Researcher: Which surface does this 75-residue minibinder cover on its target, a CSN8/PSMD8/EIF3K domain-containing protein from Bilateria?

The target sequence is MVINNNIEKLAEDLEKQELEAPNGIPLPQIYAQLLAIYLYQNDLCNAKYLWKRIPVNVKSSNPELGNIWTVGQHMWKRDFPAIYKALNAVTWSDSVAEIMKILHGKAPCL

The starting binder is MSRIEKIKDFFDKLLKDKDISNEAAVRKSREVLKKQGQISKEDKNDALGFLRYKALEYGVSVENTRLLIEVIKSF

Modelled complex:
Amino acid sequence: MVINNNIEKLAEDLEKQELEAPNGIPLPQIYAQLLAIYLYQNDLCNAKYLWKRIPVNVKSSNPELGNIWTVGQHMWKRDFPAIYKALNAVTWSDSVAEIMKILHGKAPCL
Amino acid sequence: MSRIEKIKDFFDKLLKDKDISNEAAVRKSREVLKKQGQISKEDKNDALGFLRYKALEYGVSVENTRLLIEVIKSF
Repeated sequence: MVINNNIEKLAEDLEKQELEAPNGIPLPQIYAQLLAIYLYQNDLCNAKYLWKRIPVNVKSSNPELGNIWTVGQHMWKRDFPAIYKALNAVTWSDSVAEIMKILHGKAPCL
Repeated sequence: MSRIEKIKDFFDKLLKDKDISNEAAVRKSREVLKKQGQISKEDKNDALGFLRYKALEYGVSVENTRLLIEVIKSF
């Protein structure tokens, strides 16, 4: 199981990597992991601003980002059946699978 | 305007100011945040997300952006 201190440290490391990325664009897994962590933390404002700053070409080349954001949109609406459906509809990549699994377990508490 | 809207409006104007030094930007940011009193974790995260988004949009240097992030986190 993931503990809060590990997730917060991971988020800080990912935020640093995004900020310092060449030309301001990190590898797509940085975006995916950070977006997933913000959703796990119920930090929907940061999730929204992250989504807004991801370049359109990165979004189109990395469909998993949109799949993660769909979960976030359902969280904004507090549409719990849709949250679970969206979490279960996708086989998540290794980079985000653990985060999405613990998000699934946390959803009743959101 | 709410506290968070005042904070975001301040940062929007601050990040557009091409002539301000890093030191002055940090000092003004601390002054504005102090005037708002206690800031909820949700509002702090809202401000951080806004800052990151607008700093990228306006082309603010990595150094300046990092300094302002640390200011918000310190409250």

Modeller: It covers a mostly helical surface, where the target's Leu19 lies among Glu15, Glu18 and Glu20, beside a stretch running from Asp43 to Arg53. The binder meets it mainly through helices 3 and 4. All structures and outcomes here are computed predictions, unverified by measurement. Each candidate is compared with the parent, the best design so far.

Researcher: Leu56→Phe would impair recognition of the target. True?

Modeller: True, recognition is predicted to suffer. Leu56, on binder helix 3, rests against the target's Arg53. Phenylalanine keeps that contact and also reaches the target's Gly24 and Ile25, so touching more surface is evidently not enough here. The parent stays.

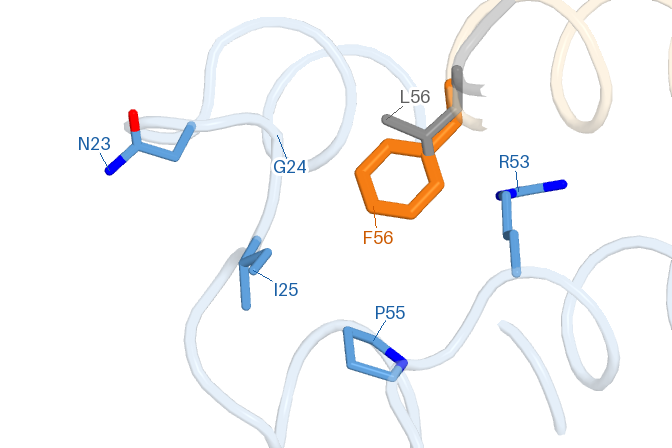
Leu56→Phe, with the old side chain in gray, the new one in orange and target residues including Gly24, Ile25 and Arg53 in blue. Only one of the repeated predictions is pictured each time, with dashes for its possible hydrogen bonds; the text goes by what most predictions agree on, which may be fewer bonds.

Researcher: Tighter or looser binding after Arg66→Phe?

Modeller: Looser, by prediction. Arg66 on binder helix 4 forms a salt bridge with the target's Glu20, whereas phenylalanine lies against the target's Leu19. The nonpolar contact probably fails to repay the lost charge pair, and the edit is dropped.

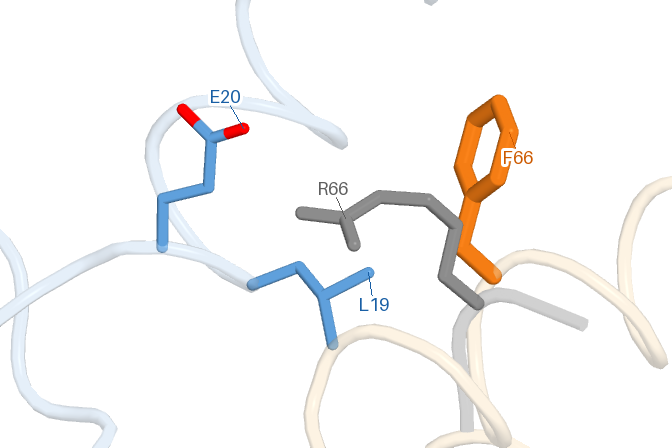
Arg66→Phe beside the target's Leu19 and Glu20.

Researcher: How would Gly49→Asn change the binder's engagement with the target?

Modeller: It greatly weakens predicted engagement. Gly49, on binder helix 3, makes a backbone hydrogen bond to the target's Asn46. With asparagine, the candidate has no reliable placement on the target. Glycine's lack of a side chain may be what lets the helices approach so closely, and it stays.

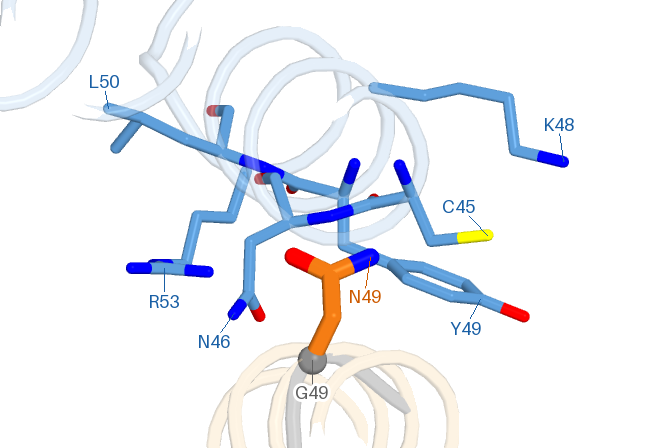
Gly49→Asn laid onto the parent's pose, near the target's Cys45, Asn46 and Tyr49.

Researcher: Say whether Thr65→Ile hurts or helps binding.

Modeller: It hurts predicted binding badly. On binder helix 4, both side chains touch the target's Leu19. Isoleucine might seem the natural partner for a leucine, and the unchanged contact does not explain the loss. The parent keeps threonine.

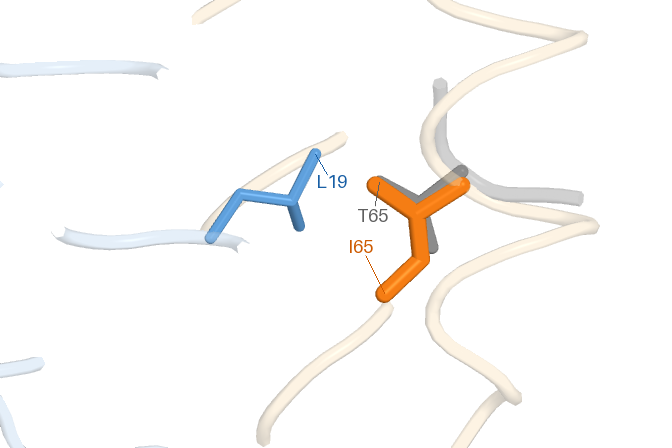
Thr65→Ile next to the target's Leu19.

Researcher: Does Leu48→Met reduce binding to the target?

Modeller: Yes, modelled binding falls sharply. Leu48 on binder helix 3 only grazes the target's Asn46, and methionine holds no lasting contact. A new salt bridge between binder Lys41 and target Glu8 does not rescue the candidate. Leucine, which stays, may matter more for supporting the binder's own fold.

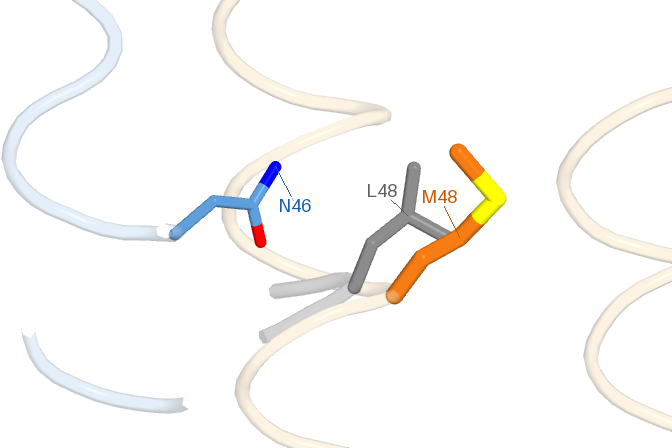
Leu48→Met with the target's Asn46.

Researcher: Lys8→Phe would impair recognition of the target. Is that so?

Modeller: Yes, predicted recognition is poorer. Lys8 on binder helix 1 donates a hydrogen bond to the target's Tyr49. Phenylalanine can lean on that ring but cannot replace the bond, and binder Asp46 also loses its hydrogen bond to the same tyrosine. Those polar losses may outweigh the aromatic contact, and lysine is retained.

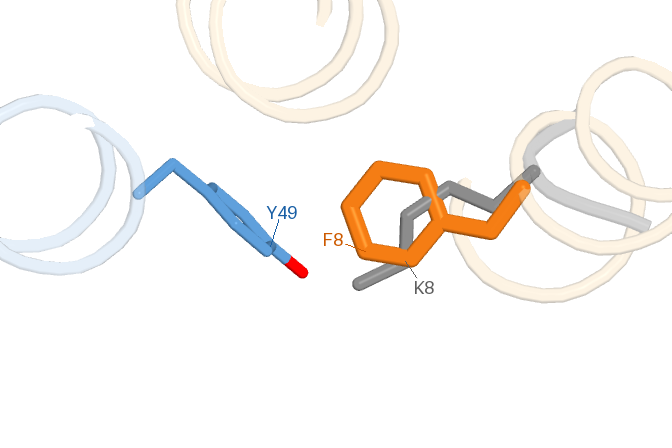
Lys8→Phe beside the target's Tyr49.

Researcher: Is binding tighter or looser with Arg52→Thr?

Modeller: Much looser, the model predicts. Arg52 on binder helix 3 pairs with the target's Glu18 and lies against its Leu19, despite the nearby positive charge of target Arg53. Threonine leaves the binding arrangement uncertain, plausibly because it has neither the reach nor the charge for the acidic patch. The parent stands.

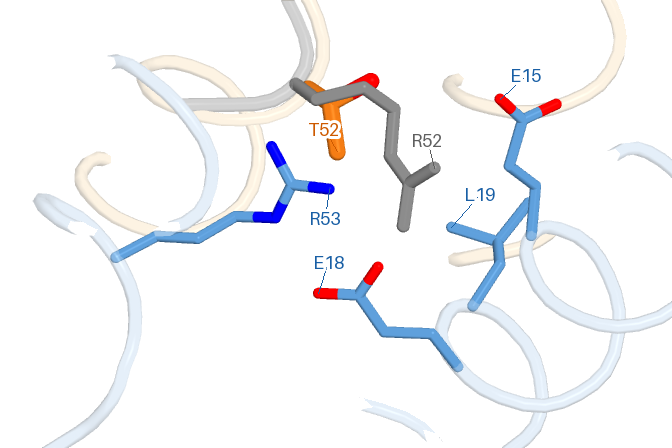
Arg52→Thr with the target's Glu15, Glu18, Leu19 and Arg53.

Researcher: What would Ile69→Ala do to engagement?

Modeller: It is expected to weaken it severely. Ile69 on binder helix 4 just brushes the target's Leu19, and alanine makes no stable contact. Binder Arg52 also switches from target Glu18 to Glu15. Removing three carbons might loosen the packing that supports this helix. Isoleucine remains.

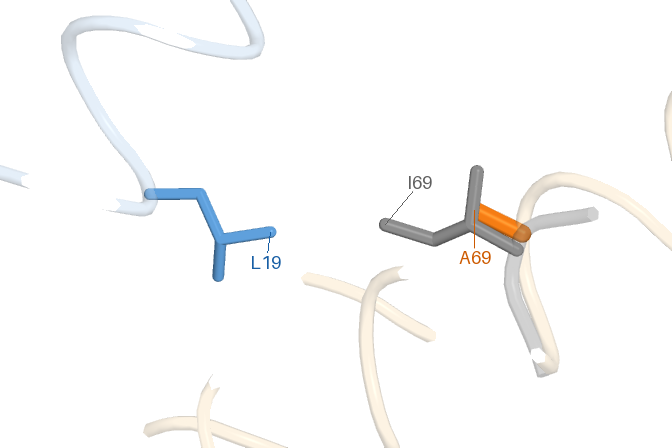
Ile69→Ala near the target's Leu19.

Researcher: Does Phe10→Met hurt or help the binder?

Modeller: It helps predicted binding, and this candidate becomes the parent. Neither side chain at this helix 1 position keeps contact with the target. Elsewhere, binder Arg52 moves its salt bridge from target Glu18 to Glu15 and settles against target Glu15 and Arg53, while binder Asp46 loses its hydrogen bond to target Tyr49. The same salt bridge switch appears in poorer candidates, so it cannot by itself explain the gain. An adjustment within the binder's fold is possible.

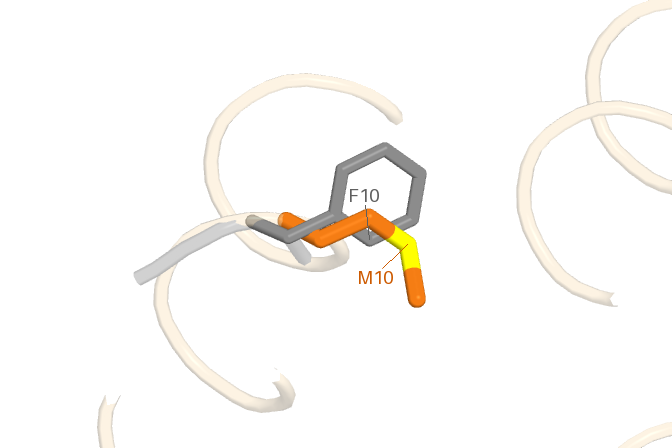
Phe10→Met, with no target residue close enough to be drawn.

Researcher: Would Arg52→Asn reduce binding?

Modeller: Yes, the predicted reduction is large. In the new parent, binder Arg52 pairs with the target's Glu15, but with asparagine no dependable complex emerges. Like threonine, asparagine is short and neutral, which suggests that polarity alone cannot serve this site. The edit is discarded.

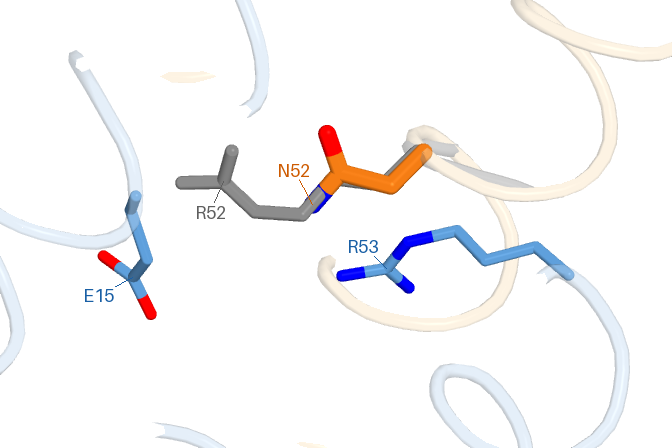
Arg52→Asn laid onto the parent's pose, with the target's Glu15 and Arg53.

Researcher: Arg52→Trp would impair recognition. True or false?

Modeller: True, and heavily so in the prediction. Tryptophan is large enough to touch the target's Glu15, Glu18, Leu19 and Arg53, and binder Asp46 regains its hydrogen bond to target Tyr49. The salt bridge from position 52 is gone, however. Since small and large neutral replacements all fare badly, the positive charge probably matters, and arginine stays.

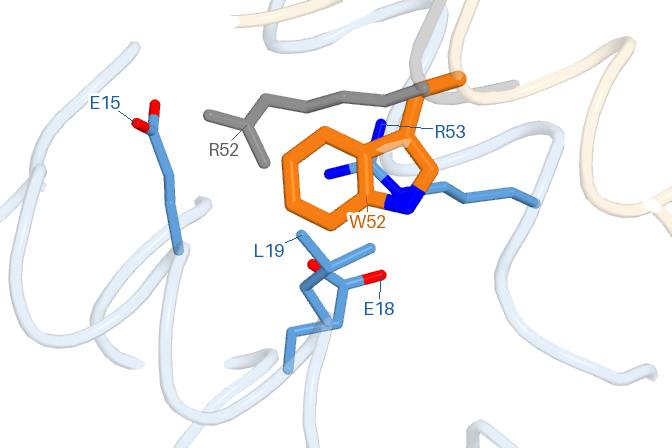
Arg52→Trp among the target's Glu15, Glu18, Leu19 and Arg53.

Researcher: Tighter or looser after Lys35→Ala?

Modeller: Neither, really, as computed binding is about the same. This position on binder helix 2 has no persistent target contact with either residue. Binder Arg66 gains a salt bridge to target Glu20 while binder Lys73 loses one to target Glu15, perhaps an even trade. The edit is not carried forward.

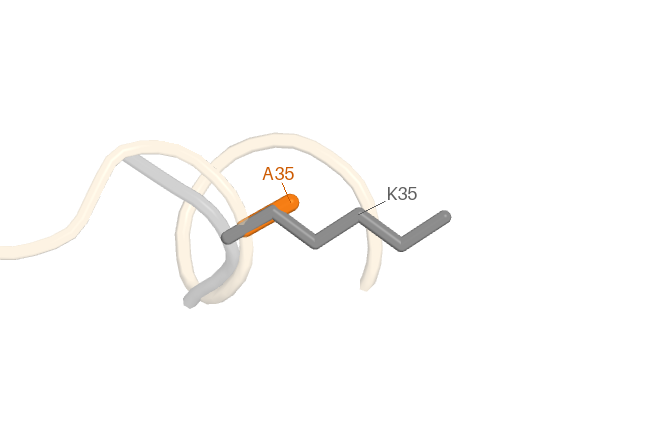
Lys35→Ala, with no target residue near enough to show.

Researcher: How would engagement change with Gly49→Val?

Modeller: It weakens drastically in the model. The parent's backbone hydrogen bond to target Asn46 gives way to a complex too uncertain to interpret. Polar asparagine and nonpolar valine both fare badly here, which points to a lack of room between binder helix 3 and the target. Glycine is kept.

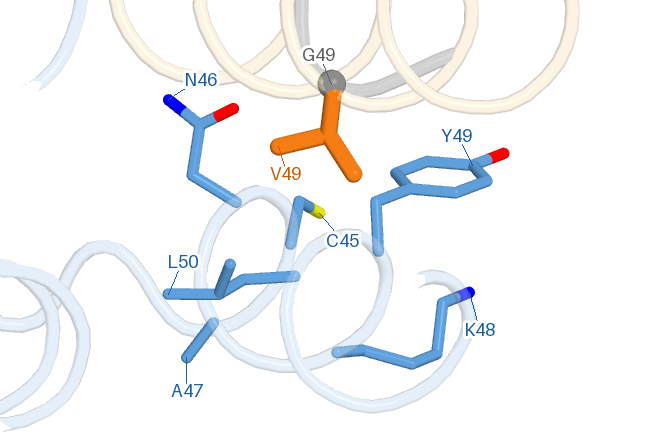
Gly49→Val laid onto the parent's pose, near the target's Cys45, Asn46, Tyr49 and Leu50.

Researcher: Say whether Lys73→Arg helps or hurts binding.

Modeller: It hurts, with a large predicted loss, so lysine stays. Either residue on binder helix 4 forms a salt bridge with the target's Glu15. With arginine here, though, binder Arg52 leaves that glutamate for target Glu18. The two arginines may compete for one partner, although the contacts do not clearly account for so large a loss.

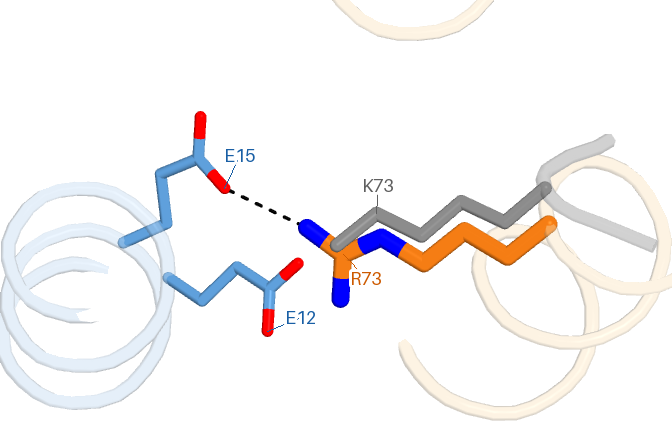
Lys73→Arg with the target's Glu12 and Glu15.

Researcher: Does Leu48→Pro lessen binding to the target?

Modeller: Yes, predicted binding drops steeply. Binder Leu48 has only a glancing contact with target Asn46, yet the proline candidate cannot be placed with any certainty. Proline lacks the backbone amide hydrogen that a helix uses and may distort helix 3. Together with the methionine result, this suggests a structural role for the leucine, which remains.

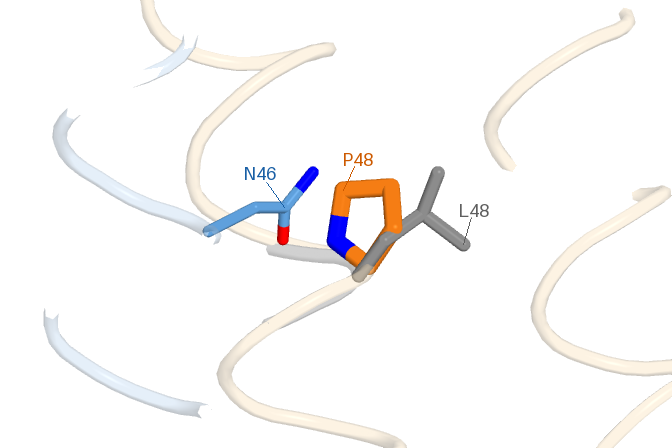
Leu48→Pro near the target's Asn46.

Researcher: Val62→Leu would impair recognition of the target. True?

Modeller: True, modelled recognition is far poorer. Both residues on binder helix 4 sit against the target's Leu19, while the salt bridge from binder Lys73 to target Glu15 disappears. Lys35→Ala loses that bridge without evident harm, so a likelier cause is that the longer side chain disturbs a close fit. The parent keeps valine.

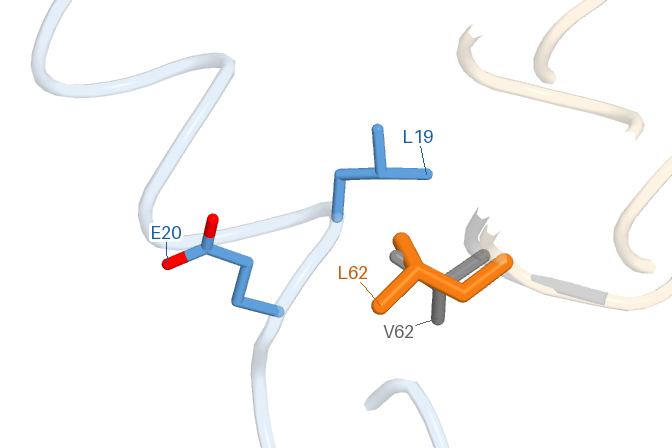
Val62→Leu beside the target's Leu19 and Glu20.

Researcher: Would Leu56→Lys make binding tighter or looser?

Modeller: Tighter, by prediction, and the edit joins Phe10→Met in the parent. Leucine on binder helix 3 touches only the target's Arg53. Lysine keeps that contact and adds a salt bridge to target Glu18, plus hydrogen bonds to target Tyr31 and the backbone of target Gly24. Its charged tip appears to satisfy polar groups that neither leucine nor phenylalanine can. That seems to outweigh the like charge of target Arg53 and the loss of two contacts, binder Arg66 with target Leu19 and binder Lys73 with target Glu15.

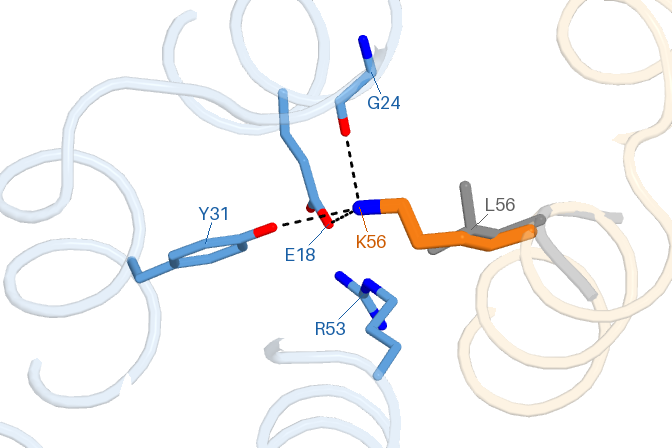
Leu56→Lys with the target's Glu18, Gly24, Tyr31 and Arg53.

Researcher: How would Asn45→Trp affect engagement with the target?

Modeller: Predicted engagement becomes far weaker. Asn45 on binder helix 3 nestles against the target's Asp43 and hydrogen bonds to it. Tryptophan still touches that aspartate and gains a backbone hydrogen bond to target Asn46, but loses the original bond. A compact amide probably suits this acidic loop residue better than a bulky ring, and the edit is dropped.

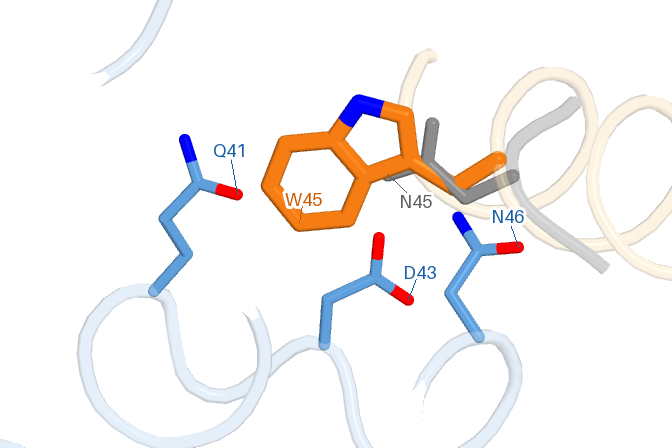
Asn45→Trp near the target's Gln41, Asp43 and Asn46.

Researcher: Which design comes out best overall?

Modeller: The one carrying Phe10→Met + Leu56→Lys. It is predicted to bind better than the starting design, and its interface is modelled with confidence.

Its sequence is MSRIEKIKDMFDKLLKDKDISNEAAVRKSREVLKKQGQISKEDKNDALGFLRYKAKEYGVSVENTRLLIEVIKSF

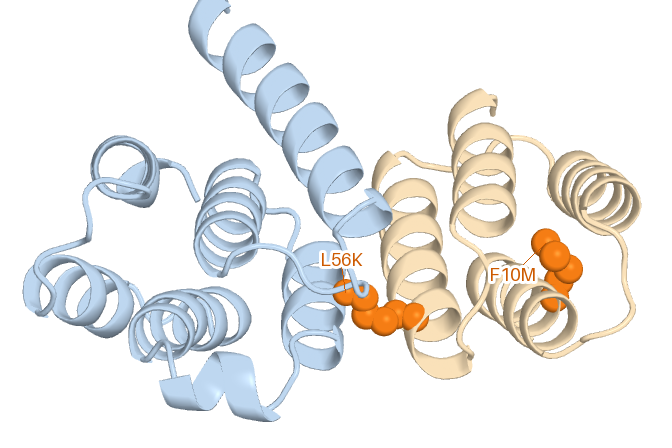
The whole final complex, with the target in pale blue, the binder in pale orange and the side chains from Phe10→Met + Leu56→Lys as orange spheres.

Researcher: What does this target want from a binder?

Modeller: The predictions favor an interface carried by binder helix 3, with long, positive side chains facing the target's glutamates: Arg52 for target Glu15, and Lys56 for target Glu18 and the polar groups nearby. The same helix does best with glycine at 49, close to target Asn46, and a compact hydrogen bonding residue at 45 for target Asp43. The target's Tyr49 takes a hydrogen bond from binder Lys8 and is covered by binder Phe50 and Tyr53, though no candidate tests those two rings.

On helix 4, the predictions favor the small, branched Val62 and Thr65 against the target's Leu19. They also favor binder Met10, Leu48 and Ile69, which have little or no target contact and may act through the fold.

They argue against adding a side chain at binder position 49, removing the charge at 52, placing proline at 48 or enlarging 62 and 65. Aromatic rings at 8, 45, 52, 56 and 66 all lower predicted binding, even where they touch more of the target, and so does the seemingly mild Lys73→Arg. This surface appears to reward well-placed charges and hydrogen bonds more than added bulk.